# Fitting a minibinder to a histidine-rich surface

The site on 6-pyruvoyl tetrahydrobiopterin synthase considered here is largely polar, with histidines and charged side chains around an exposed leucine. Water already suits most of these groups, so a binder must repay the cost of displacing it through close packing and well-placed hydrogen bonds. All structures and changes in binding described here come from computation, not experiment.

Target sequence: MFTLEKRFTFEASHCLHHHDSKCNRLHGHSYALVVEVTAEQLVLDGPKRGMVMDFDDITTYVRPLLVDYLDHHHLNDTLGTDSPTAEFIAYWAYKYLQAHLPHLSAVTVEETPTTRATYRPRPGARVLPNEGEDGHAATLR

Starting 64-residue minibinder: ELKEKTLRPLKMLRMEKEGDLQYMYFKMKDKDGNIIDVKAEEDKDTETYDYFIINGEKYKLKLQ

Folding the sequences together gives this model.
Amino acid sequence: MFTLEKRFTFEASHCLHHHDSKCNRLHGHSYALVVEVTAEQLVLDGPKRGMVMDFDDITTYVRPLLVDYLDHHHLNDTLGTDSPTAEFIAYWAYKYLQAHLPHLSAVTVEETPTTRATYRPRPGARVLPNEGEDGHAATLR
Amino acid sequence: ELKEKTLRPLKMLRMEKEGDLQYMYFKMKDKDGNIIDVKAEEDKDTETYDYFIINGEKYKLKLQ
Repeated sequence: MFTLEKRFTFEASHCLHHHDSKCNRLHGHSYALVVEVTAEQLVLDGPKRGMVMDFDDITTYVRPLLVDYLDHHHLNDTLGTDSPTAEFIAYWAYKYLQAHLPHLSAVTVEETPTTRATYRPRPGARVLPNEGEDGHAATLR
Repeated sequence: ELKEKTLRPLKMLRMEKEGDLQYMYFKMKDKDGNIIDVKAEEDKDTETYDYFIINGEKYKLKLQ
């Protein structure tokens, strides 16, 4: 089993909505997003022989996620949630990327240099996509 | 003590550290719909951005 990881950085703001909604406070972090791809075999022939996949292809598919949703955004709005925790961001990012990256195995979000959350579904698990093209999540009840 | 303004974040522009203080820069919208540039200052005790500076004057931030 071979695993590739590529690390990206982004800066974003959020607020965590409490039950009474009166105590929202503005937070901001320099995050890392780590994208993990796993495969059983290396490419056997051709110009990419010996690779799982090209790291530039990972960047190509991750860049729209960063530009449109994460980097320099207020995550409550772009991810459509009142609770954009590191866990939620990792899960949301996984759902976004699974349509584009073959063999995606996990997404990790580092909120600080010492804290991180990873979403890693079991192989073959069905993971639902994000809602709609606007990225607004269903209202939590 | 400080006057309060209600603002809604539109765009996070950047983060900067100046000595021990952390700042975020935003474009925000006020209750009248004006888009303003905001420098938000971190409260070290809570690690939240409770105050902001406009034209050298400091205000308490209330999120819309």

The binder's first strand hydrogen-bonds through its backbone to target H72, while its second strand, fifth strand and a loop gather around target L26. Each design is made from the running best, initially this starting sequence, and compared with it.

## Around target R25, L26 and H74

The first design carries T48G, removing a binder loop threonine that rests against target R25 and H27. Predicted affinity is essentially unchanged, and the mutation is not kept. Glycine only grazes the target, but binder T46 now meets R25 and binder E47 makes a backbone hydrogen bond to H27, which may compensate.

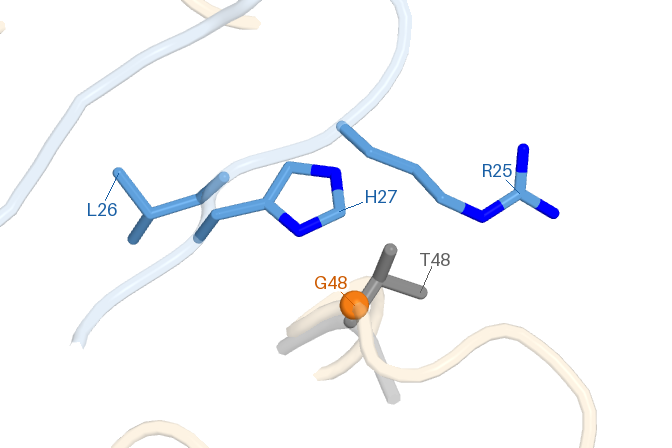
T48G, with the old side chain in gray, the new residue in orange, and target R25, L26 and H27 in blue. Only one of the repeated predictions is pictured each time, with dashes for its possible hydrogen bonds; the text follows the consensus of the predictions, so the two can differ.

The next design combines M28R, Y49R and L61S. Binder M28 brushes target L26, binder L61 packs against it, and binder Y49 contacts target L26 and H27 while pairing backbones with L26. The design ranks far worse and cannot be placed reliably on the target. Making the leucine's surroundings polar is a plausible cause, though no single mutation can be blamed.

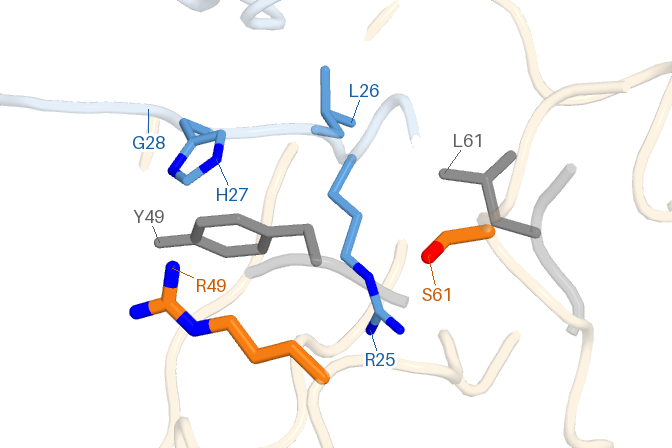
Y49R and L61S, overlaid on the earlier design's pose, beside target R25, L26, H27 and G28.

P9L and D50Y replace a first-strand proline touching target H74 and a loop aspartate salt-bridged to target R25. The pair ranks about level with the running best and is dropped. Binder L9 still touches H74, whereas Y50 finds no lasting partner. New packing elsewhere, including binder F52 against target L26, may offset the lost contacts.

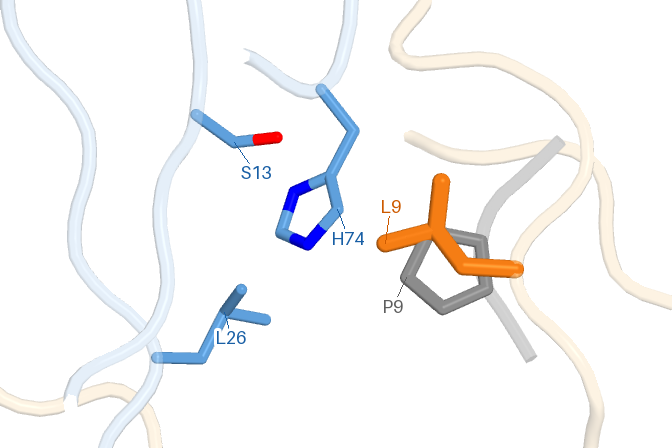
P9L with target S13, L26 and H74.

## The first strand near target E11 and H72

M12K and M15Y both alter the first strand. Binder M12 lies against target E11 and H72 and shares a backbone hydrogen bond with H72. Binder M15 contacts target E11, G28 and H29, with its backbone bonded to E11. Predicted affinity decreases sharply. No dependable binding geometry emerges, and the effects of the two mutations cannot be separated.

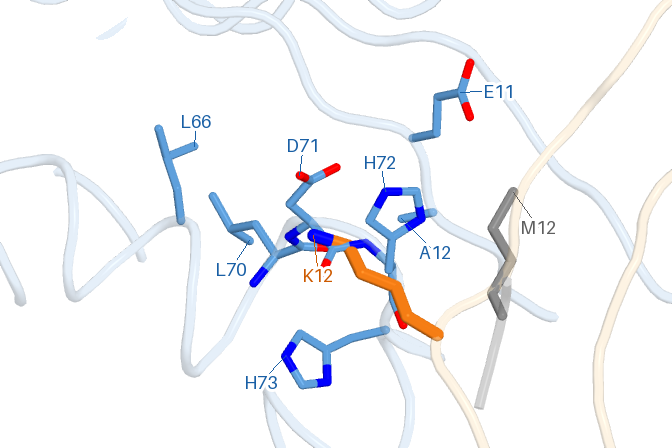
M12K, superimposed on the earlier design's pose, near target E11, A12, H72 and H73.

M12Y alone replaces that same methionine between target E11 and H72. This is a much poorer predicted binder, with no trustworthy placement. Here position 12 is isolated, suggesting that a bulky, rigid ring fits badly where the two backbones meet.

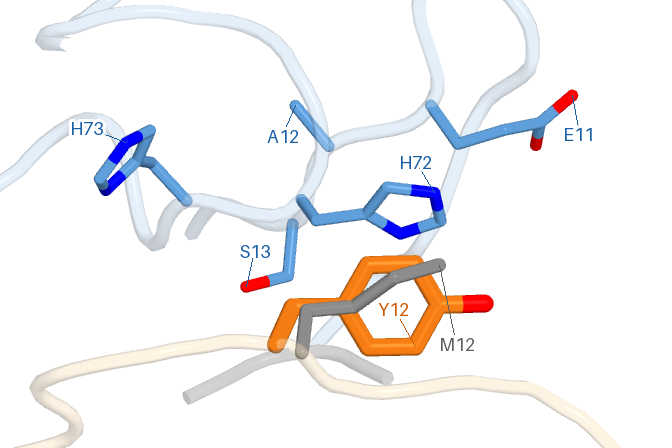
M12Y among target E11, A12, S13, H72 and H73.

Another design joins P9K, M12S and R14M. Binder P9 contacts target H74, M12 sits against target E11 and H72, and R14 only skims those two. It ranks far worse, and its position on the target is uncertain. Serine may be too small and polar to replace methionine's packing, although the other mutations could contribute.

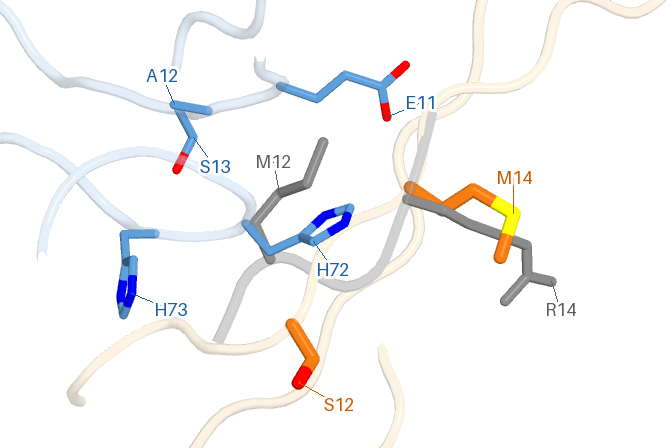
M12S and R14M near target E11, A12, S13, H72 and H73.

## Along target N24 to H29

E47N removes the charge from a binder loop residue that lightly touches target H27. Predicted affinity holds steady, so the starting sequence remains the running best. Asparagine makes equally slight contact, suggesting that this charge matters little.

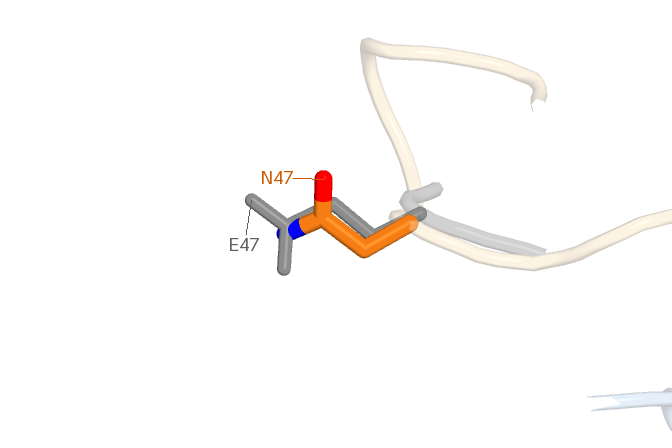
E47N, with no target residue near enough to be drawn.

M15N shortens the binder side chain lying across target E11, G28 and H29. The design ranks worse. Asparagine hydrogen-bonds to E11 but gives up the packing, and binder M24 also loses contact with target S13 and L26. The polar bond apparently does not repay the loss of covered surface.

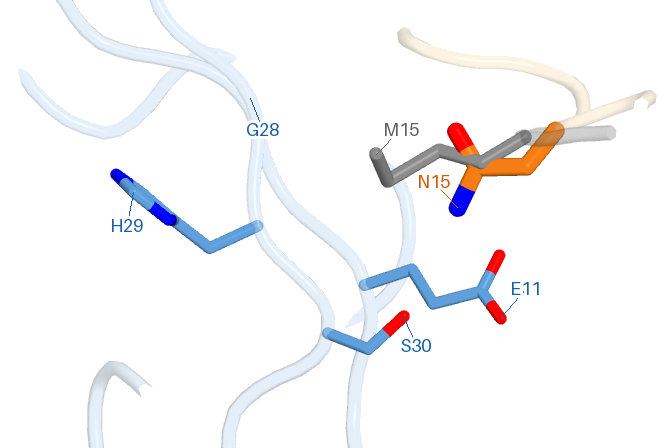
M15N beside target E11, G28, H29 and S30.

T48Y puts an aromatic ring in place of the loop threonine touching target R25 and H27. The ranking hardly moves, and threonine stays. Tyrosine keeps both contacts, and binder E47 gains a backbone hydrogen bond to H27. Binder M15, however, loses its backbone bond to target E11 and its contact with G28, so the changes may cancel.

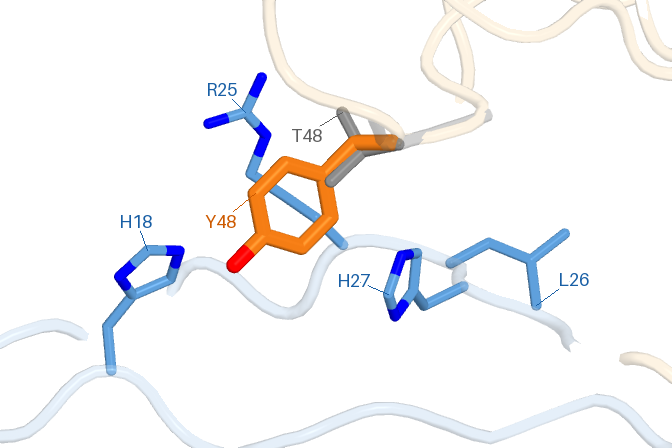
T48Y with target H18, R25, L26 and H27.

T48F offers target R25 and H27 the same ring without its hydroxyl. Predicted affinity is about the same as for the running best, which is retained. Phenylalanine contacts both residues, and the binder E47 backbone bond appears again. Extra bulk here seems tolerated but unrewarded.

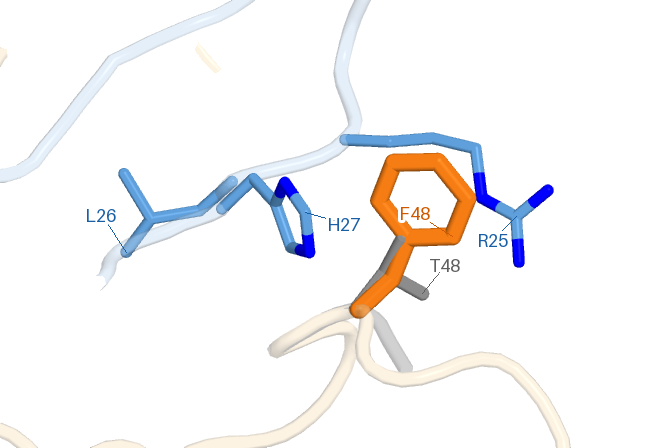
T48F beside target R25, L26 and H27.

K11M and L63H alter separate parts of the interface. Binder K11, on the first strand, grazes target H72 and H73, while L63, on the fifth, nestles against target C15, N24, R25 and L26. The result is a poorer predicted binder whose bound arrangement is unresolved. A polar ring may replace leucine's packing badly, but K11M could share responsibility.

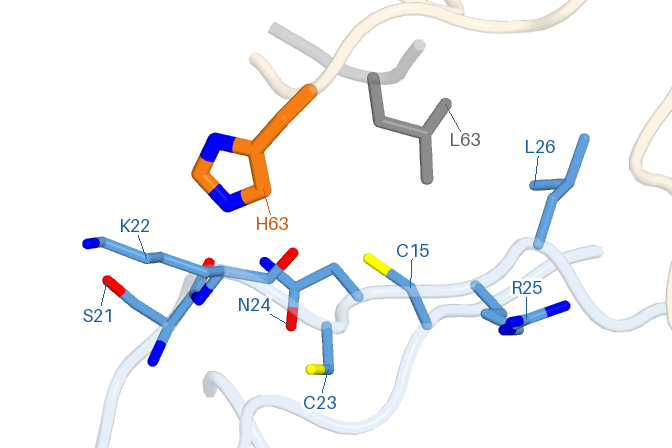
L63H, laid onto the earlier design's pose, near target C15, N24, R25 and L26.

T48A trims the threonine contacting target R25 and H27 to a methyl side chain. Predicted affinity increases, and this design becomes the running best. Alanine keeps the R25 contact, while binder T46 now both touches and hydrogen-bonds to that arginine. A small side chain may let the loop settle without glycine's extra flexibility, which would fit the lack of gain from either glycine or the rings.

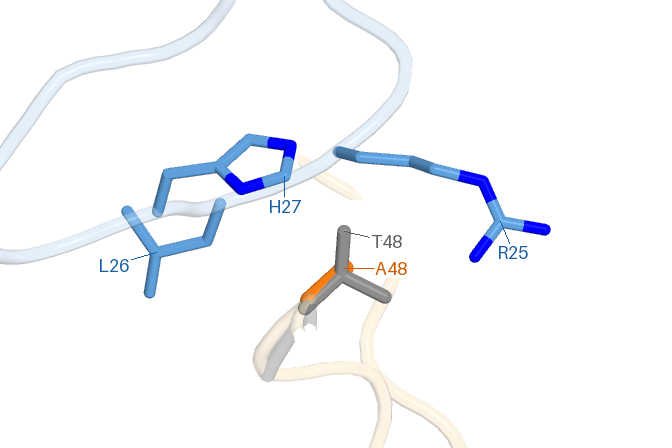
T48A with target R25, L26 and H27.

## The binder's sheet, from target L26 to H73

With A48 in place, the next design adds M12L and I54Y. In the running best, binder M12 contacts target E11, S13 and H72, while I54, on the fourth strand, has no persistent target contact. The design ranks better, and both mutations are carried forward.

Leucine preserves the backbone pairing with H72 and packs against target E11, A12 and H72. Binder K11 gains packing against H72, though binder T46 loses its hold on target R25. Leucine may supply a compact hydrophobic fit that tyrosine, lysine and serine cannot. Binder Y54 makes no steady contact either, making M12L the likelier contributor, but no design isolates it.

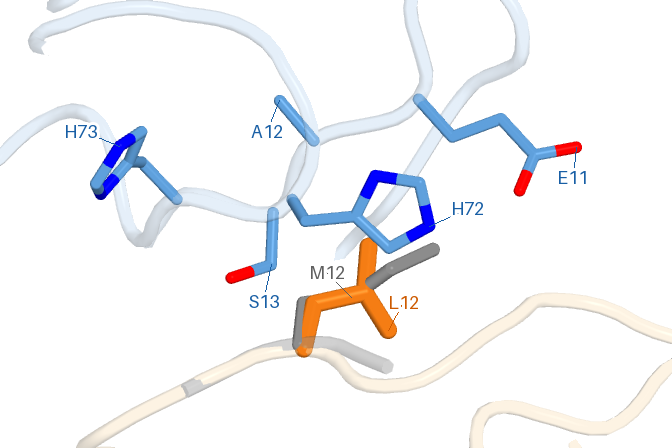
M12L among target E11, A12, S13, H72 and H73.

M15R introduces a positive charge where binder methionine covers target E11, G28 and H29. Predicted affinity shows no clear change, so methionine stays. Arginine forms a salt bridge with E11, rests against H29 and hydrogen-bonds to target S30. Its long chain preserves some packing that asparagine loses, but the cost of stripping water from its charge may cancel the new bonds.

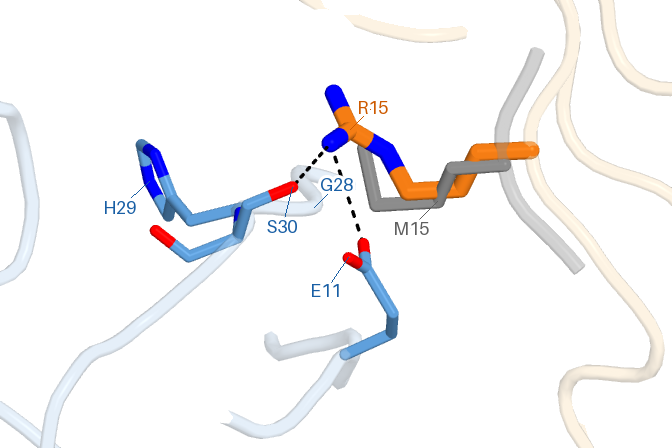
M15R beside target E11, G28, H29 and S30.

R14K exchanges one positive side chain for another at a binder position just brushing target E11 and H72. It ranks alongside the running best and is not adopted. Lysine makes the same glancing contacts, consistent with a peripheral role.

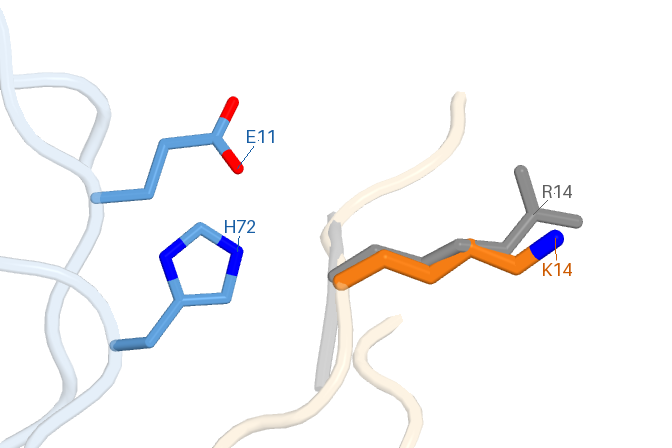
R14K near target E11 and H72.

E1Q, K11R and F26M come together. Binder E1 has no stable target contact, K11 lies against target H72 and hydrogen-bonds to its backbone, and second-strand F26 touches target S13 and L26. This is a better predicted binder and becomes the running best.

Binder Q1 still lacks a steady partner. Binder R11 stays against H72 and hydrogen-bonds to target H73, while M26 keeps phenylalanine's partners. In addition, binder P9 reaches target L26, and binder M24 reaches target H27. Arginine's reach and methionine's flexibility could each improve the fit, but their contributions are not separated.

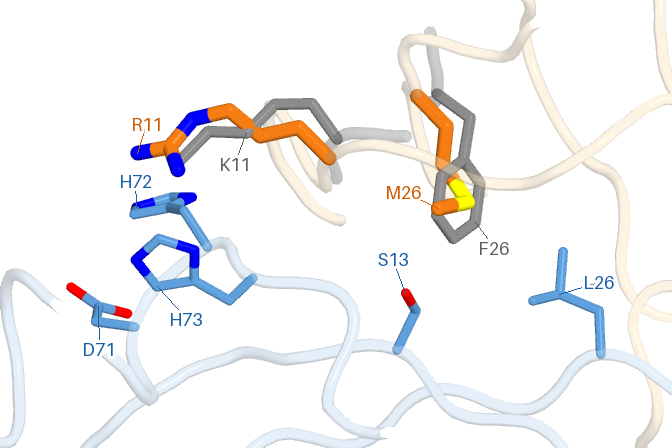
K11R and F26M with target S13, L26, D71, H72 and H73.

## The interface as a whole

That design is the overall best. It carries E1Q, K11R, M12L, F26M, T48A and I54Y, ranks far better than the start, and has a confidently predicted interface.

Final sequence: QLKEKTLRPLRLLRMEKEGDLQYMYMKMKDKDGNIIDVKAEEDKDTEAYDYFIYNGEKYKLKLQ

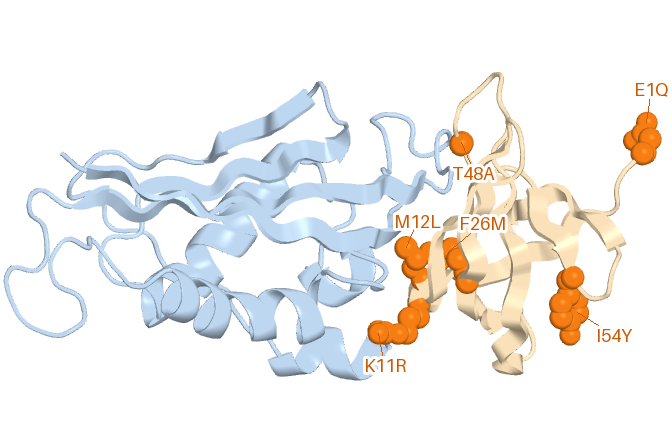
The final complex, with the target in pale blue, the binder in pale orange, and side chains that differ from the start as orange spheres.

The predictions favor a binder that surrounds backbone hydrogen bonds with fitted nonpolar side chains. Binder L12 and L13 bond through their backbones to target H72, and binder Y49 does so to target L26. That leucine is enclosed by binder P9, M24, M26, Y49, L61 and L63, a patch best kept largely hydrophobic.

Within the binder, the favored choices are leucine or methionine at position 12, a long side chain such as methionine or arginine at 15, and alanine at 48. Polar contacts complete the modelled interface: binder R8 with target D77, binder R11 with target H73, and binder D50 with target R25, although the last appears replaceable alongside P9L. Binder positions 14 and 47 tolerate the modest changes tried.

The predictions argue most directly against tyrosine at binder position 12 and a short polar residue at 15. With less certainty, because the mutations come in groups, they also disfavor lysine or serine at 12 and charged or polar replacements around target L26.